Mutating a minibinder against a streptococcal DUF3284 protein

The target is a DUF3284 domain-containing protein from Streptococcus: MTIELIPEEKQAFLDINFVERYEKFALARQFPEEKRNFEAIYKPAKVKELIESMGYTVTYNGREKFFRFSIAKDEATGLEAFLTIDVRTGRVELIWYVNKNDKPYAGTVLLSVARRLISLNYRIPYPHVRSYEELREVLEENISLYLEFFEALKKYQ

The starting binder is: GLNNVPAKLRIQAAVLIRQAIENGISKDDPEKVVEEVAKEYELNGLTISEALQKRLKELVKLLQ

Predicted complex (target, then binder):
């Protein structure tokens, strides 16, 4: 038995055609293992600077090696969208999570959305990056999609 | 406190705990809530140790 997405979360993912769009995004960013060399150029300070240059206030968890930042907050609904990213090896792990009035409300590791909407065996691979330019592209595309999800989620409040 | 659960895991678990309760598991049954959350992690490719499951039960109580 799987834990179901809550109804408004499920509908918001469906409204934005999340599975198809995220799958295209992830499949476009698959590379042979011998080209997965981002770890050699990875510096937490450079990732932080990149995210800050995009207009966000980001925190870095040095013990667990991930970055966290708010991408949107809506006072009327009390919703706030947070993104975490782990990219040390070039494999990009993204977690969307939304608080409502500072309490956990919605969100998940993105690959699990397809499993919960389509089938237990539906698997979308993690996207990979090979450079900071590719990381910017990943963040821009993912944040754009996340903002659409956030707007859709607000509609069901 | 909550520092005994890795922060990234706690973020994911907190939402899953809420979802499990919304799916009908009693909020007064942390054992069952964590059992379902651990199954979800297993489907994501992560096995949650017994020690960490115990700490997740504390998180269920704190989210009350």
């Amino acid at each position: 038995m799987t834990i179901e997405l809550i109804p408004e979360e499920k509908q918001a993912f469906l409204d934005i055609n999340f599975v198809e769009r995220y799958e295209k995004f992830a499949l476009a960013r698959q590379f042979p293992e011998e080209k997965r060399n981002f770890e050699a150029i990875y510096k937490p300070a450079k990732v932080k600077e990149l995210i800050e240059s995009m207009g966000y206030t980001v925190t870095y968890n040095g013990r667990e090696k991930f970055f966290r930042f708010s991408i949107a907050k809506d006072e009327a609904t009390g919703l706030e969208a947070f993104l975490t990213i782990d990219v040390r090896t070039g494999r990009v792990e993204l977690i969307w999570y939304v608080n409502k009035n500072d309490k956990p409300y919605a969100g998940t590791v993105l690959l699990s959305v397809a499993r919960r909407l389509i089938s237990l065996n539906y698997r979308i691979p993690y996207p990979h990056v090979r450079s900071y330019e590719e990381l910017r592209e990943v963040l821009e595309e993912n944040i754009s999609l996340y903002l659409e999800f956030f707007e859709a989620l607000k509609k069901y409040q | 406190g909550l520092n005994n659960v890795p922060a990234k895991l706690r973020i994911q678990a907190a939402v899953l705990i809420r979802q499990a309760i919304e799916n009908g598991i009693s909020k007064d049954d942390p054992e069952k809530v964590v059992e379902e959350v651990a199954k979800e992690y297993e489907l994501n490719g992560l096995t949650i140790s017994e020690a960490l499951q115990k700490r997740l039960k504390e998180l269920v109580k704190l989210l009350q």

All structures are computed models, and their effects on binding are predicted rather than measured.

Q: Does K8R/V15P/Q19T/V37I weaken predicted binding?

A: Yes, greatly. In the starting binder's first helix, Lys8 pairs with target Asp86 and Glu93, Val15 touches target Ala106, and Gln19 hydrogen-bonds to target Glu9 and Arg116. The mutant cannot be placed reliably, possibly because proline disrupts that helix.

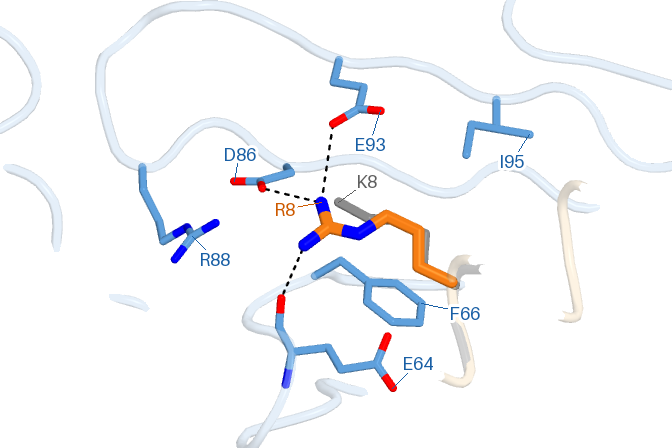
K8R near target Asp86 and Glu93, with the old side chain gray, the new orange and target residues blue. These views use one predicted model apiece and draw its polar contacts as dashes; only those that persist from model to model count as bonds in the text.

Q: How does E40H/L43F affect predicted recognition when combined with L63A?

A: Recognition suffers. Binder Glu40, in the second helix, pairs with target Arg115 and Arg116, and binder Leu43 rests against the former. The mutant's placement is uncertain, but losing an acid beside two arginines is a plausible cost.

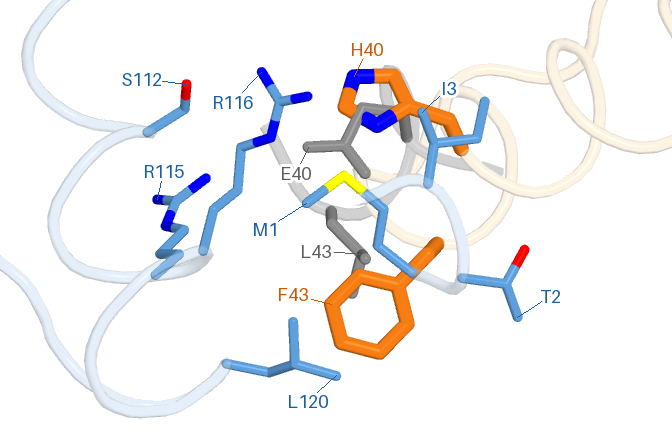
E40H/L43F near target Arg115 and Arg116.

Q: What is the expected binding outcome of A7M/A14G/N23Q/E40D?

A: Probably improved binding, and this becomes the baseline. The binder's shorter Asp40 keeps the salt bridge to target Arg115, loses that to Arg116, and adds hydrogen bonds to Ser112 and Arg115. Binder Met7 and Gln23 preserve their predecessors' contacts, while Gly14 only grazes target Pro104. No mutation can be credited alone.

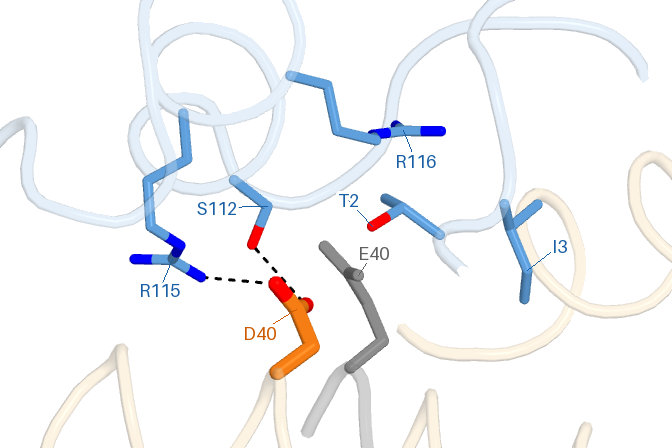
E40D near target Ser112, Arg115 and Arg116.

Q: Evaluate the effect of M7E/Q19H/N44D on predicted affinity.

A: Predicted affinity increases, making this the baseline. Binder Asp44 turns a hydrogen bond with target Arg115 into a salt bridge, and binder Asp40 regains target Arg116, so charge pairing may contribute. Binder Glu7 adds a hydrogen bond to target Asn61, despite the like charge of Glu64 nearby. Binder His19 trades bonds to target Glu9 and Arg116 for one to the Tyr105 backbone.

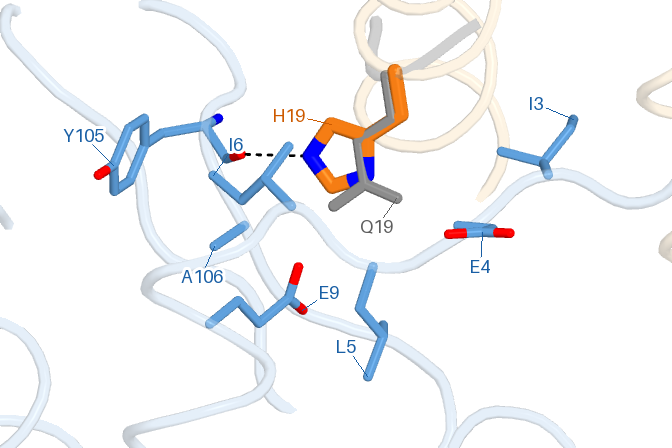
Q19H near target Ile6, Glu9 and Tyr105.

Q: Would I11S/L43Y/L63Y be expected to raise or lower binding relative to the baseline?

A: Lower it sharply, most likely. Binder Ser11 still meets target Tyr97, though with less hydrophobic surface than isoleucine offers, and binder Glu7 loses target Asn61. Binder Tyr63 keeps target Pro104, and binder Tyr43 adds target Thr2 and Leu120, so extra contacts are no guarantee of improvement.

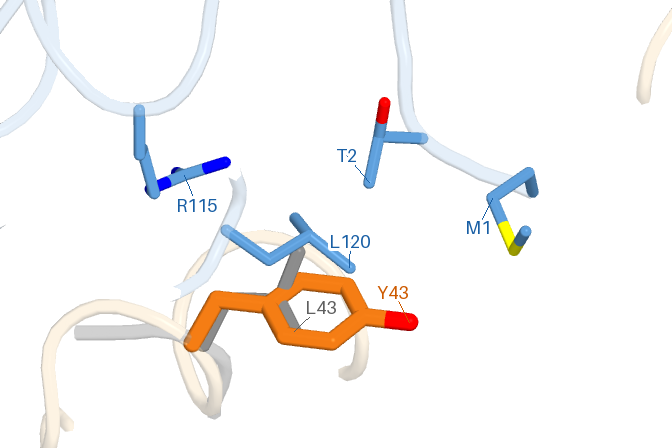
L43Y near target Thr2, Arg115 and Leu120.

Q: Claim: I11R/E22K/Q23M/V37A is a better predicted binder than the baseline. Agree or disagree?

A: Disagree; it is predicted to bind far worse, in a different pose. Binder Arg11 loses target Tyr97, and binder Met23 leaves target Glu4 for Ile95 and Tyr97. Binder Lys22 now pairs with target Asp86 and Glu93, the baseline partners of binder Lys8, suggesting that this acidic site attracts a rival lysine.

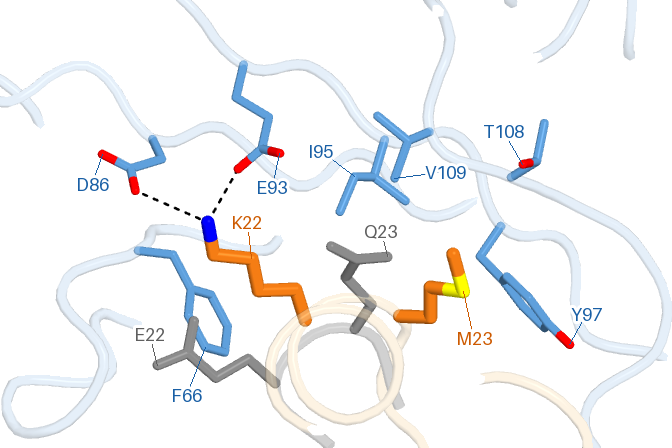
Q23M/E22K near target Asp86, Glu93 and Ile95, with the old binder superimposed on the new pose.

Q: Does E7D/L16V/R18Y/E36D weaken modelled binding?

A: Yes, severely. Binder Asp7, perhaps too short, loses the hydrogen bonds to target Asn61 and Glu64. Binder Tyr18 gives up arginine's bonds to the backbone of target Pro104 and Tyr105. Although unmutated, binder Lys8 and Gln12 both lose target Ile95.

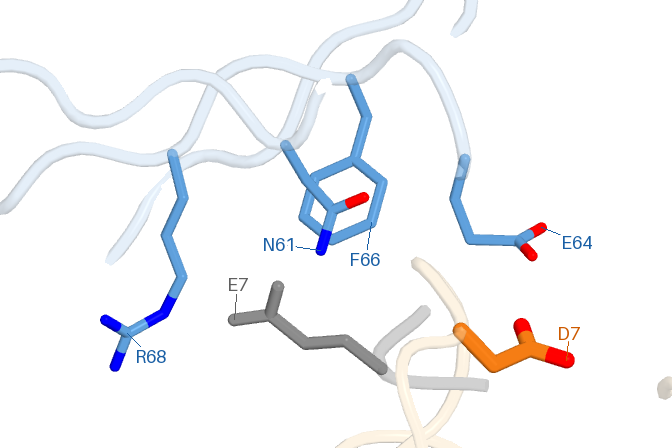
E7D near target Asn61, Glu64 and Phe66.

Q: Could you help me understand how K8R/R18W/E22I/Q23K affects predicted recognition?

A: Recognition suffers badly. Binder Arg8 keeps both salt bridges, but loses the backbone bond to target Glu64 and approaches the positive Arg88. Binder Trp18 touches target Tyr105 without hydrogen bonding, and binder Lys23 loses the bond to target Glu4. Keeping the charge pairs appears insufficient.

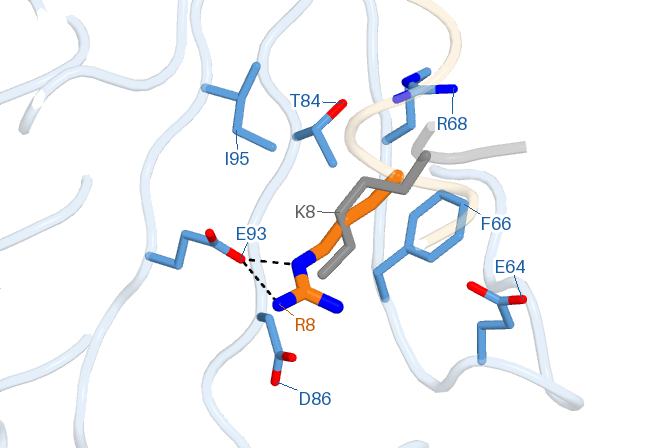
K8R near target Glu64, Asp86 and Glu93.

Q: What binding outcome is expected from S26D/E42A?

A: Probably improved binding, and the mutant becomes the baseline. Neither binder position, 26 in a loop or 42 in the second helix, steadily touches the target before or after. Binder Glu36 gains a hydrogen bond to the target Met1 backbone, so any benefit is presumably indirect.

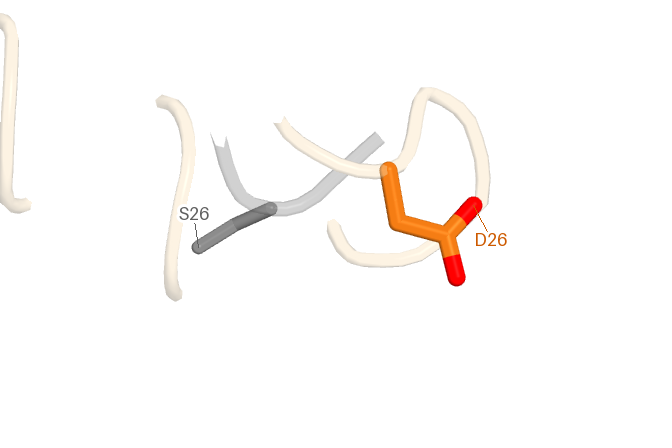
S26D, with no target residue near enough to draw.

Q: Evaluate the effect of E22A/I25V on computed affinity.

A: There is no discernible effect on computed affinity, and the baseline stays. Binder Glu22 only brushes target Ile6, so alanine sacrifices little. Binder Val25 loosens the contact with target Met1, apparently at little cost.

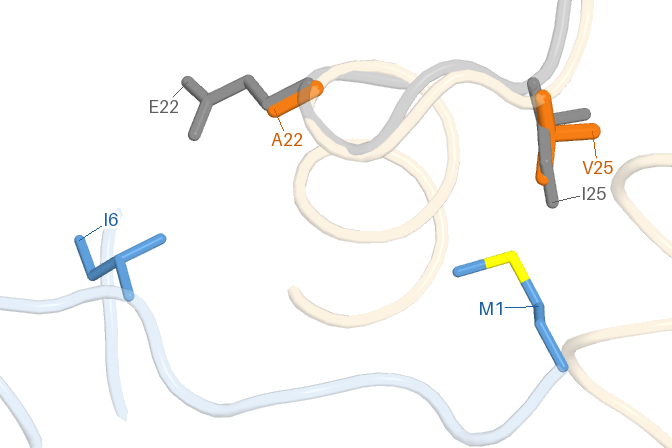
I25V/E22A near target Met1 and Ile6.

Q: Should Q23N/I25V/D40E raise or lower predicted binding?

A: Lower it considerably, most likely. Binder Asn23 still bonds to target Glu4, and I25V was tolerated alongside E22A, which casts suspicion on position 40. The longer glutamate reaches target Ile3 and keeps the Arg115 salt bridge, but loses the backbone bond to Arg115 and the bridge to Arg116. Its effect is not isolated, however.

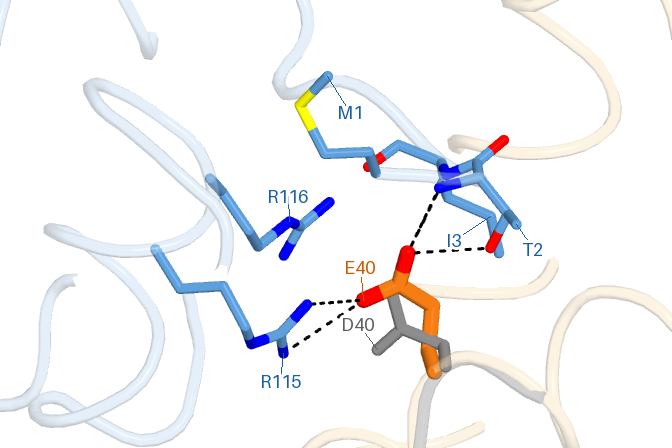
D40E near target Ile3, Arg115 and Arg116.

Q: Claim: G14E/R18L/H19V/V37F is predicted to bind better than the baseline. Agree or disagree?

A: Disagree; predicted binding is much worse, and the pose shifts. Binder Leu18 and Val19 both leave target Tyr105 and end up beside Arg116 and Arg115, respectively, whose charges they cannot complement. Binder Lys8 also loses target Ile95.

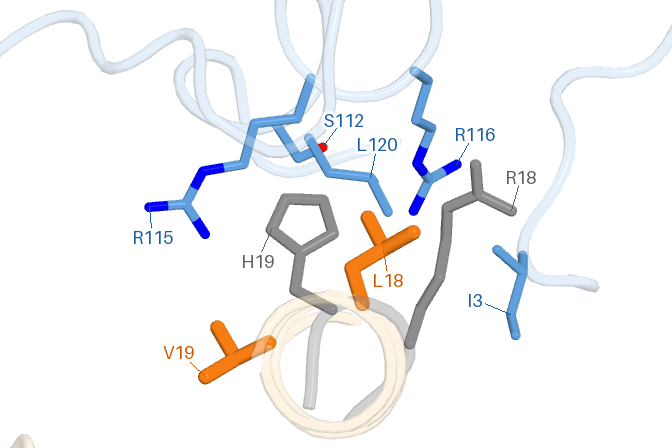
H19V/R18L near target Arg115 and Arg116, with the old binder overlaid on the new pose.

Q: Does I21V/I48L weaken predicted binding?

A: Yes, it does. Neither binder position holds a contact with the target, and the only loss is between binder Leu63 and target Pro104. The contacts explain little; altered packing within the binder is one possibility.

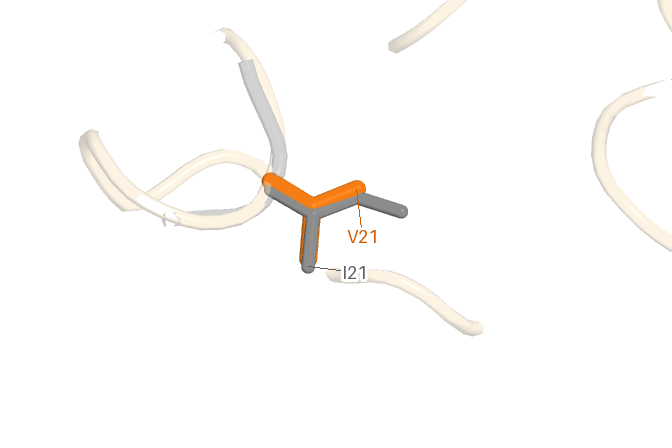
I21V, with no target residue close enough to show.

Q: How does E7A/L43E/D44Y change the binder's predicted recognition of the target?

A: Recognition suffers greatly. Binder Ala7 cannot make the side-chain bond to target Asn61. Binder Tyr44 lies against target Arg115 and Arg116 but forfeits aspartate's salt bridge. Binder Glu43 offers no substitute, leaving target Arg115 and Arg123 to touch only Thr2.

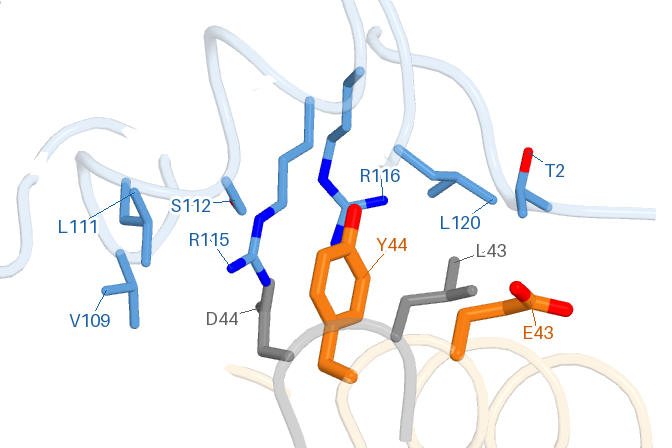
D44Y/L43E near target Thr2, Arg115 and Arg116.

Q: What is the expected binding outcome of G14A/L43D/D44H/K57E?

A: Probably diminished binding. Binder Ala14 restores contact with target Pro104, and binder Glu57 stays clear of the target. However, binder His44 and Asp40 both lack the baseline's salt bridges to target Arg115, and binder Asp43 touches target Leu120 instead. Where the acid sits seems to matter.

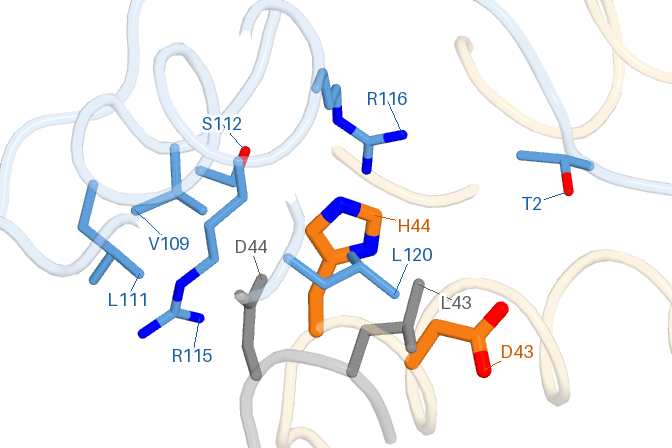
D44H/L43D near target Arg115 and Leu120.

Q: Evaluate the effect of E7K/K8Q/L16R/L63F on predicted affinity.

A: Predicted affinity decreases steeply, and no dependable pose emerges. Possible causes include removing the binder charge that pairs with target Asp86 and Glu93, and putting arginine where binder Leu16 meets the hydrophobic target Ile3.

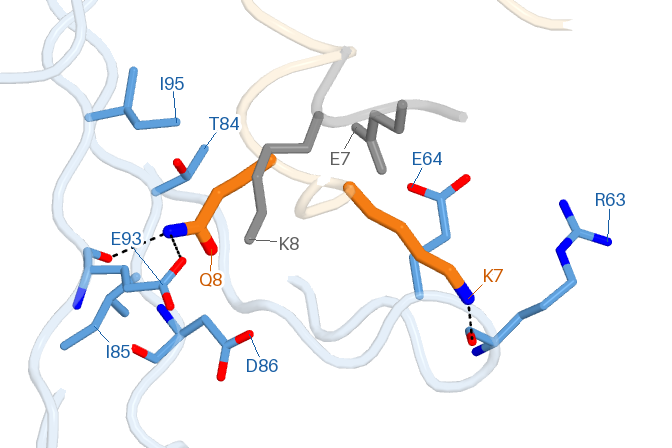
K8Q/E7K near target Glu64, Asp86 and Glu93.

Q: Would K8N/R18A be expected to raise or lower binding?

A: Lower it substantially, most likely. Binder Asn8 still touches target Phe66 and Ile95 and bonds to Thr84, but being neutral, it loses both salt bridges. Binder Ala18 no longer reaches target Tyr105. Either loss could be responsible.

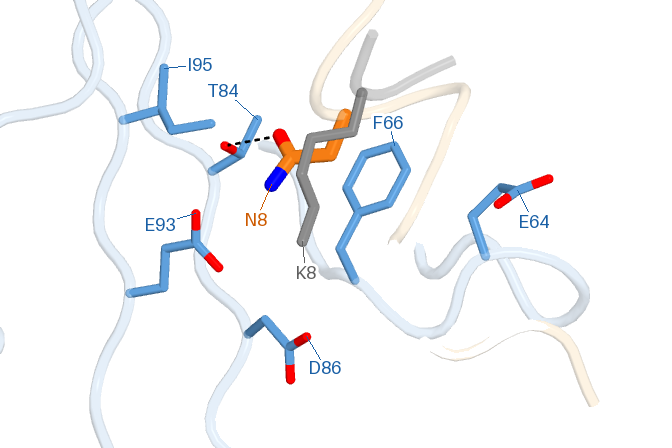
K8N near target Thr84, Asp86 and Glu93.

Q: Claim: L16M/H19V improves on the baseline's predicted binding. Agree or disagree?

A: Disagree; it is predicted to bind worse. Binder Met16 keeps leucine's contact with target Ile3. Binder Val19 joins it there, giving up target Ile6 and histidine's hydrogen bond to the Tyr105 backbone, which may account for the decline.

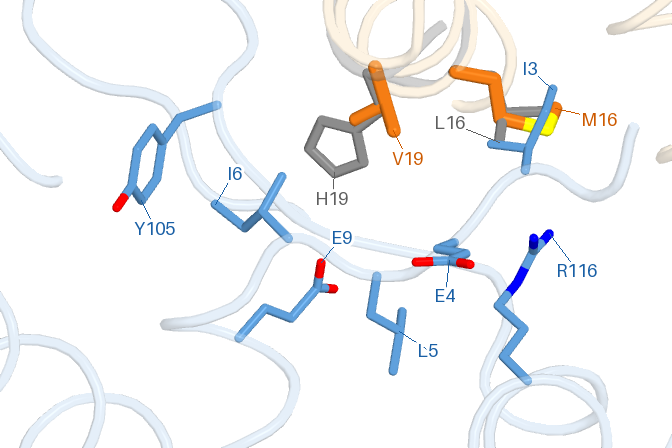
H19V/L16M near target Ile3, Ile6 and Tyr105.

The best design overall is the baseline reached with S26D/E42A, predicted to bind far better than the start through a confidently modelled interface. It carries A7E/A14G/Q19H/N23Q/S26D/E40D/E42A/N44D: GLNNVPEKLRIQAGVLIRHAIEQGIDKDDPEKVVEEVAKDYALDGLTISEALQKRLKELVKLLQ

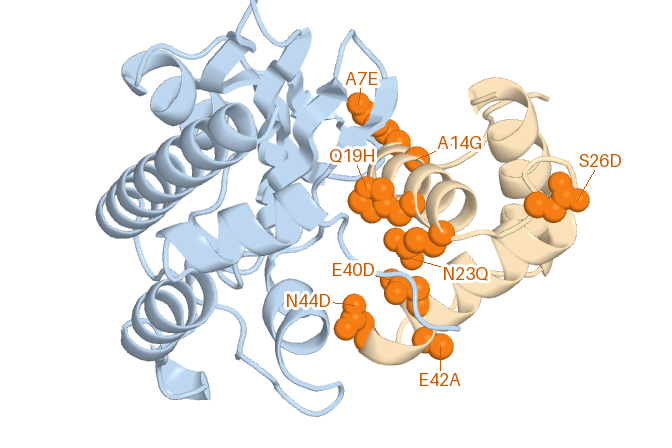
The final complex, with the target pale blue, the binder pale orange and side chains that differ from the start as orange spheres.

Because mutations came in groups, each preference is an inference. In the binder's first helix, the predictions favor lysine at 8 for target Asp86 and Glu93, glutamate at 7 for target Asn61, and hydrophobic residues at 11, 15 and 16 for target Tyr97, Ala106 and Ile3. They also favor arginine at 18 and histidine at 19 against target Tyr105, and glutamine at 23 for the target Glu4 backbone. In the second helix, they favor aspartates at 40 and 44, with leucine at 43, facing target Arg115 and its neighbors.

The predictions argue against proline within the first helix, replacing binder Lys8 or Arg18, adding a rival lysine at 22, and trading the salt bridges to target Arg115 for bulk. Positions away from the interface also deserve care, since even conservative changes there can lower predicted binding.